# A minibinder for the loops of an L-asparaginase domain

A lone tryptophan sits in a loop of the target, an L-asparaginase N-terminal domain-containing protein from Bacillariophycidae diatoms. The surrounding site is mostly loop, mixing aromatic, aliphatic and charged side chains.

Target sequence: MKFLFVQTGGTIDKDYPKITNGWGFEISEEPAFQRLLRDKCTHQQVPPSFEYEFMTVCRKDSTEINDFDRAELVRLVGDRLLQSEQQQQQQQQREIGNNDNHNKHANNLPFDGVVITHGTDTMAETARFLAEQHKHSHKVLPPILVTGAMLPERFSDSDASFNLGMAIAAVQLSPPGFVGICMHGLVLKHDEIDRDAVTGQFVRRLLHE

Starting binder, a helical protein of 70 residues: MSEEMKAEAEEIDEKIEEIAREWKRRGGHGVEELERKLEELFSKAKHPELRRMLQENLPFILDILIRLKL

All structures and binding effects described here are computed, not measured. Each mutant is made from the running best and compared with it. The first running best is the starting binder, which the model cannot place reliably on the target.

## Arginine 67 to isoleucine, leucine 68 to lysine

Binder Arg67 ends helix 3 and Leu68 begins the tail; neither has a defined partner. In summary, predicted binding moves downward. Shifting the positive charge along by one residue leaves the binder unplaced, so contacts offer no explanation.

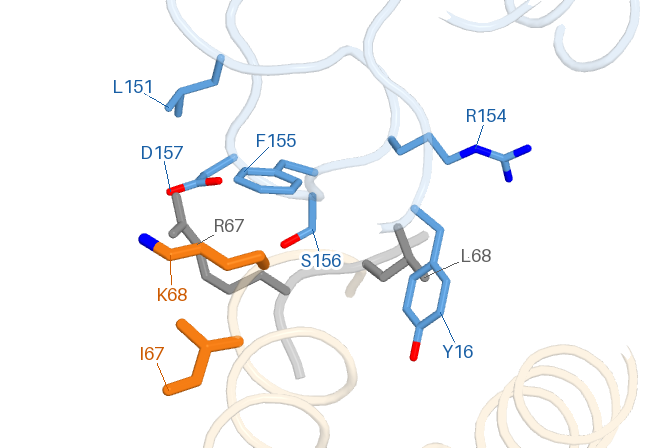
Mutations to Ile67 and Lys68 near target Tyr16, Arg154, Phe155 and Asp157, with old side chains gray, new ones orange and target residues blue. These views use one predicted model apiece and draw its polar contacts as dashes; the discussion ignores those that don't recur across predictions.

## Arginine 67 to isoleucine

Here binder Arg67 changes alone. The computed verdict is reduced binding. The placement remains uncertain, but exchanging this long cation for a branched hydrocarbon is evidently unfavorable by itself.

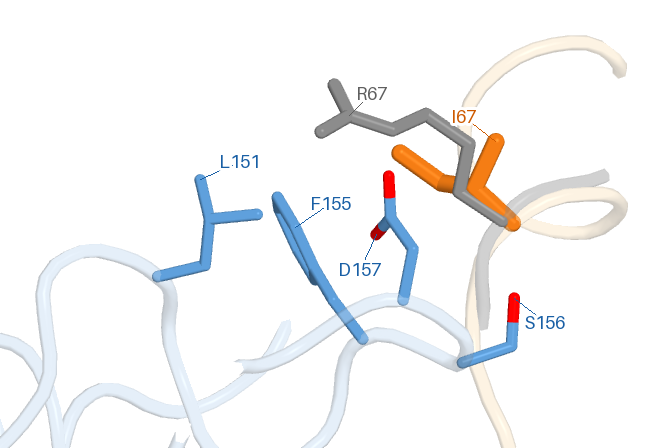
Arginine 67 to isoleucine, with target Leu151, Phe155, Ser156 and Asp157.

## Arginine 67 to glutamate, leucine 68 to phenylalanine

The same unplaced binder pair receives an acid and an aromatic ring. This is likely a setback for predicted binding. No dependable pose emerges, though every mutant so far shares the loss of Arg67.

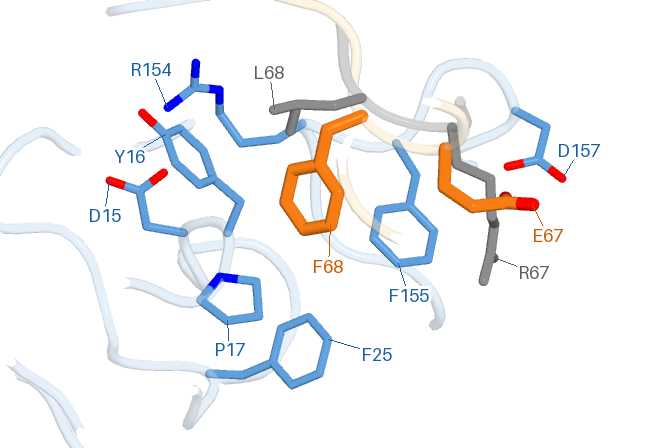
Mutations to Glu67 and Phe68, with target Tyr16, Phe25, Phe155 and Asp157.

## Aspartate 13 to tyrosine, methionine 53 to tyrosine

Binder Asp13 in helix 1 and Met53 in helix 3 have no established contacts. With both mutated, predicted affinity roughly holds. The added rings do not settle the binder.

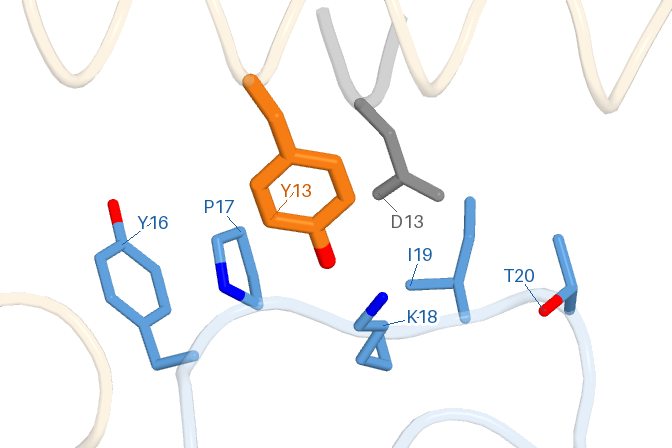
Aspartate 13 to tyrosine, beside target residues Tyr16 through Thr20.

## Alanine 9 to phenylalanine, lysine 69 to proline

Binder Ala9 lies in helix 1 and Lys69 in the tail, both without known partners. The predicted direction is downward. Proline removes a charge and a backbone hydrogen-bond donor, but with the pose unresolved, neither mutation can be singled out.

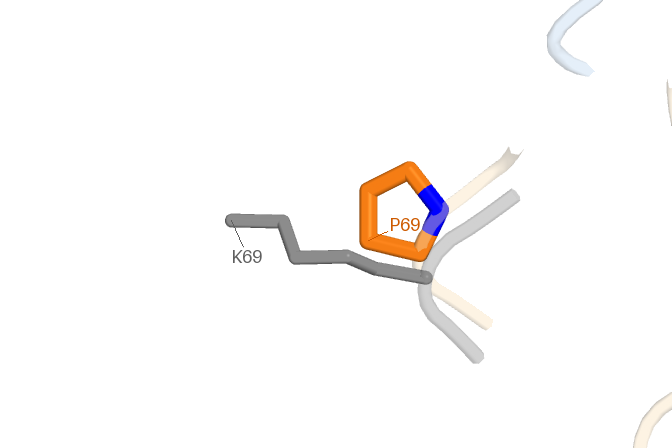
Lysine 69 to proline, with the old binder laid onto the new pose and no target residue near enough to draw.

## Isoleucine 12 to valine

Binder Ile12, in helix 1, has no assigned contact. The modelled verdict on shortening it is essentially unchanged binding. The binder's position stays uncertain.

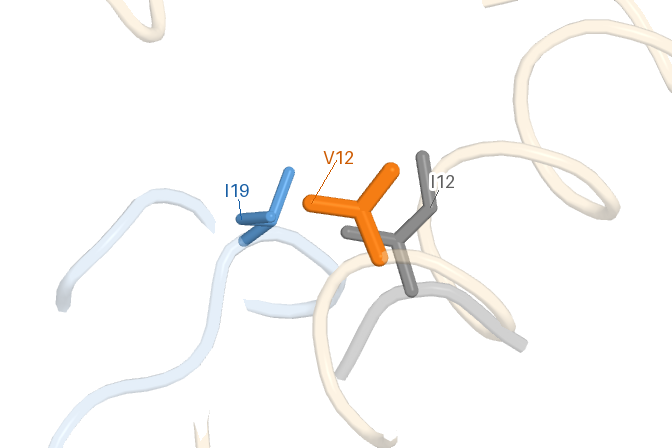
Isoleucine 12 to valine, with target Ile19.

## Aspartate 13 to isoleucine

Binder Asp13, still without a defined partner, becomes hydrophobic. The prediction is a likely setback. There is no trustworthy interface to explain why.

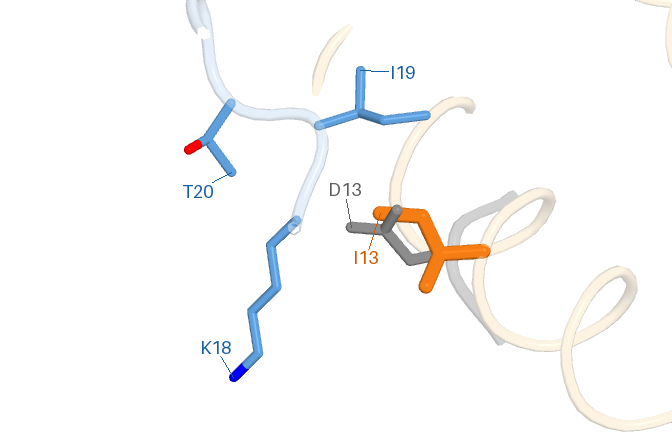
Aspartate 13 to isoleucine, with target Lys18, Ile19 and Thr20.

## Isoleucine 16 to glutamate

Binder Ile16, also unplaced, lies one turn further along helix 1. After this mutation, expected affinity stays about level. The new acid finds no reliable partner.

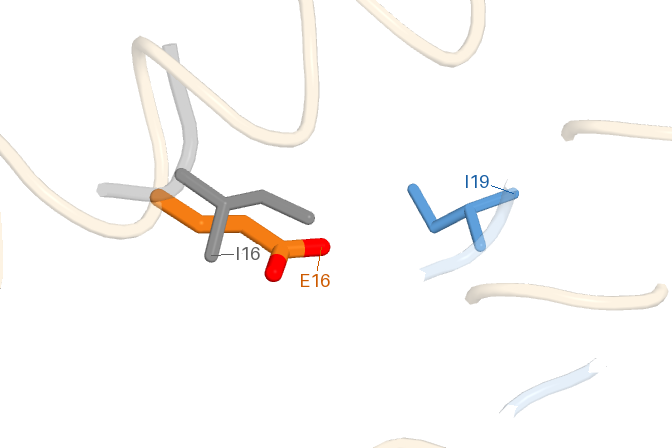
Isoleucine 16 to glutamate, with target Ile19.

## Glutamate 10 to alanine

Binder Glu10, in helix 1, has no settled contact. In sum, predicted binding shows no clear movement. The alanine just grazes target Thr20, apparently too lightly to matter, and the starting binder remains the running best.

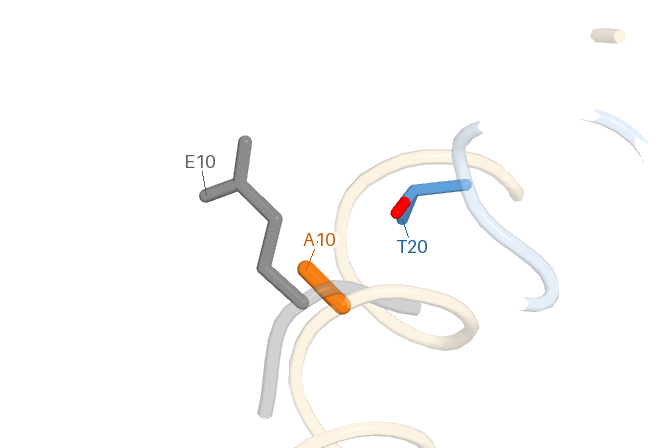
Glutamate 10 to alanine, with target Thr20.

## Glutamate 17 to tyrosine

Binder Glu17 is another helix 1 residue without a defined partner. The computed verdict is greatly improved binding, and this mutant becomes the running best.

Tyr17 lies against target Tyr16 and Ile19 and hydrogen-bonds to the backbone of Pro17. A ring tipped with a hydroxyl suits a loop offering both nonpolar side chains and available backbone, and this combination plausibly anchors the binder. The binder's far end now has defined contacts too, chiefly with target residues Glu153 through Asp157.

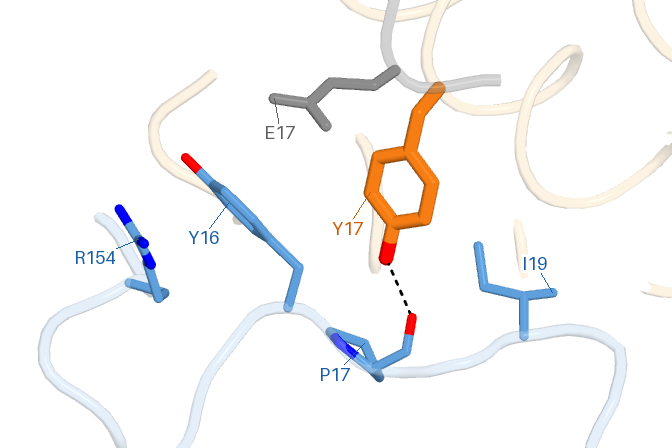
Glutamate 17 to tyrosine, with target Tyr16, Pro17, Ile19 and Arg154.

## Leucine 68 to phenylalanine, lysine 69 to tyrosine

Binder Leu68 nestles against target Tyr16, Pro17, Arg154 and Phe155. Lys69 runs along target Glu153 through Ser156, forming a salt bridge with Glu153 and hydrogen bonds with Tyr16, Glu153 and Arg154. The double mutation is likely a large setback for predicted binding.

The pose becomes unreliable. Tyrosine cannot form the salt bridge, and two rings may crowd the tail, but their effects are not separated.

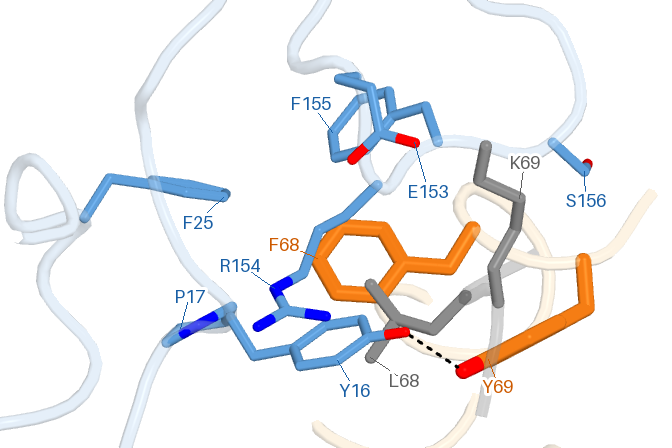
Mutations to Phe68 and Tyr69, with target Tyr16, Glu153, Arg154 and Phe155.

## Isoleucine 12 to leucine, leucine 68 to tyrosine

Binder Ile12 rests on target Thr20, while Leu68 touches both target loops. As a result of these mutations, predicted affinity falls sharply.

Leu12 only brushes Thr20. Tyr68 keeps the leucine's partners, but binder Ile64 loses target Phe155, and the Lys69 backbone loses its hydrogen bond to target Tyr16. The larger ring may displace its neighbors, although the helix 1 mutation could also be responsible.

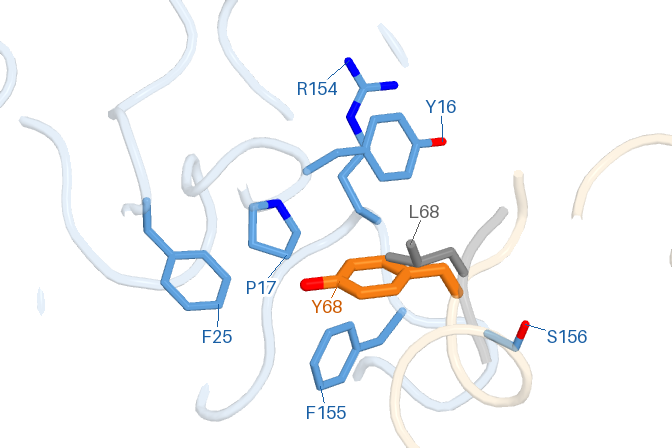
Leucine 68 to tyrosine, with target Tyr16, Pro17, Arg154 and Phe155.

## Tyrosine 17 to glycine, arginine 67 to lysine

Binder Tyr17 holds the target's Tyr16 loop. Arg67 leans on target Phe155, hydrogen-bonds through its backbone to Ser156 and forms a salt bridge with Asp157. The predicted direction is steeply downward.

The binder no longer has a credible placement. Glycine removes the ring that first established the pose and tends to destabilize helices, making it the likelier cause. Lysine keeps the charge but may also contribute.

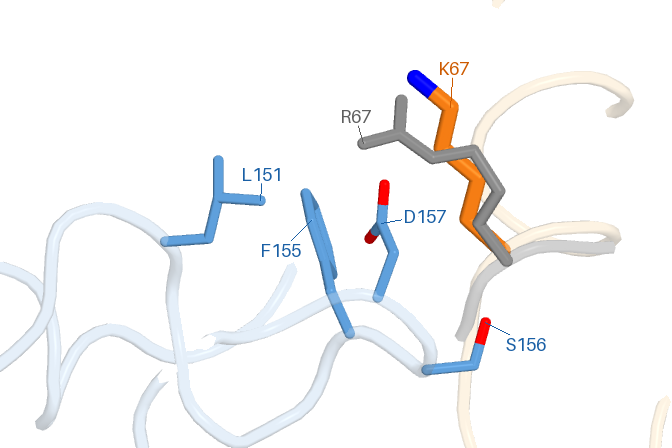
Arginine 67 to lysine, with target Leu151, Phe155, Ser156 and Asp157.

## Isoleucine 16 to lysine, leucine 65 to phenylalanine

Binder Ile16 and Leu65, from helices 1 and 3, both touch target Ile19. The modelled verdict is much reduced binding.

Lys16 reaches target Ile19 and Trp23, while Phe65 makes no lasting contact. Binder Ala9, Ile12 and Asp13 trade contacts with target Thr20 for Ile19. A charge beside nonpolar groups could be costly, as could losing the leucine's fit.

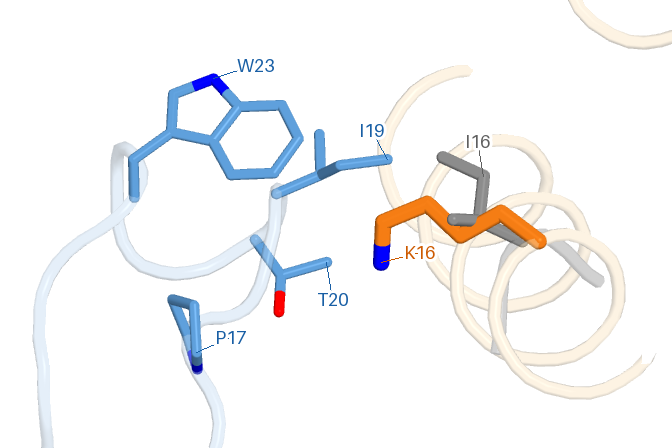
Isoleucine 16 to lysine, with target Pro17, Ile19, Thr20 and Trp23.

## Methionine 53 to leucine, lysine 69 to arginine

Binder Met53 touches target Thr20, and Lys69 pairs with target Glu153. By prediction, this mutant is likely a wash, and it is not kept.

Leu53 has no steady partner, and helix 1 rearranges its contacts around target Ile19 and Thr20. Arg69 packs less extensively but preserves the salt bridge and hydrogen bonds, suggesting that either cation can serve.

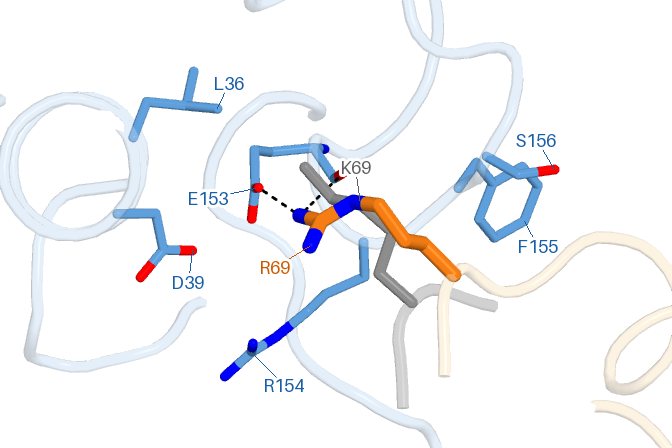
Lysine 69 to arginine, with target Glu153, Arg154, Phe155 and Ser156.

## Methionine 53 to phenylalanine, glutamine 55 to glutamate

Binder Met53 rests on target Thr20, while Gln55, also in helix 3, makes no persistent contact. As a result of the two mutations, predicted affinity increases, and this mutant becomes the running best.

Phe53 lies on target Gly22 and Trp23, while Glu55 stays out of steady contact. Glycine leaves room for a flat ring and tryptophan offers a broad aromatic surface, so Phe53 is the likelier contributor, though it is not tested alone. The earlier tyrosine here came with no gain, but in a binder lacking a pose.

Binder Ala9, Ile12 and Asp13 again shift from target Thr20 to Ile19. The Lys16/Phe65 mutant shares that shift, so it is unlikely to explain the gain by itself.

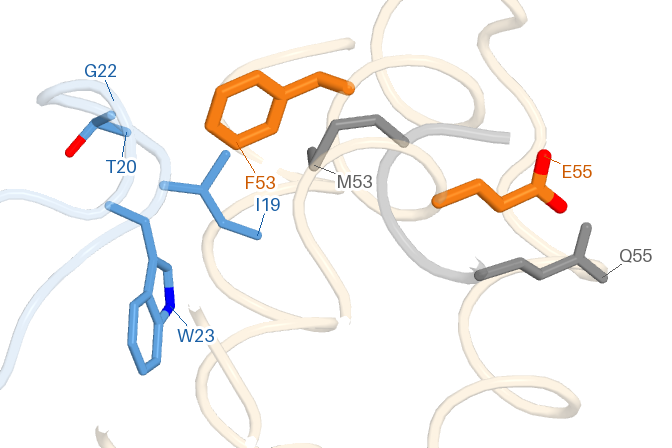
Mutations to Phe53 and Glu55, with target Ile19, Thr20, Gly22 and Trp23.

## The resulting binder

The best design overall carries Tyr17, Phe53 and Glu55. Its interface is modelled with confidence, and its predicted binding far exceeds the starting binder's.

Final sequence: MSEEMKAEAEEIDEKIYEIAREWKRRGGHGVEELERKLEELFSKAKHPELRRFLEENLPFILDILIRLKL

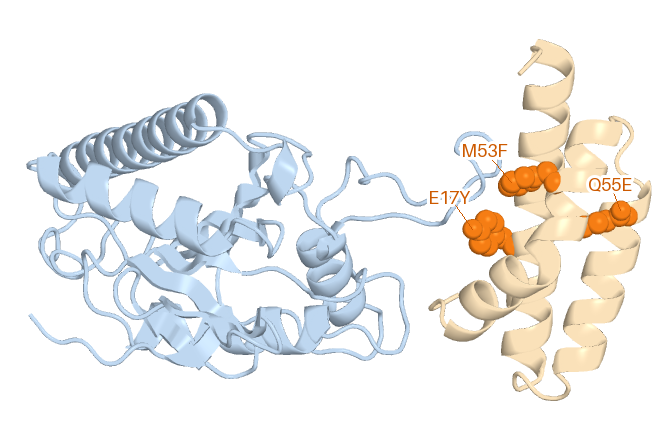
The final complex, with the target pale blue, the binder pale orange and side chains that differ from the start as orange spheres.

## What the target wants

The predictions favor, above all, tyrosine at binder position 17, touching target Tyr16 and Trp23 and hydrogen-bonding to the Pro17 backbone. They also favor nonpolar cover for two target side chains. Trp23 is met by binder Phe53, Phe60, Ile61, Ile64 and Leu65, and Ile19 by binder Ala9, Ile12, Leu50 and Leu54. Binder Asp13 adds hydrogen bonds to Trp23 and the Ile19 backbone.

At the binder's end, the models favor Arg67 against target Phe155 and Ser156, a leucine at 68 between target Tyr16 and Phe155, and a cation at 69 for target Glu153.

Isoleucine at binder position 13 or 67 is disfavored even alone. Paired mutations argue more tentatively against glycine at 17, lysine at 16, phenylalanine at 65, aromatic rings at 68 and uncharged residues at 69.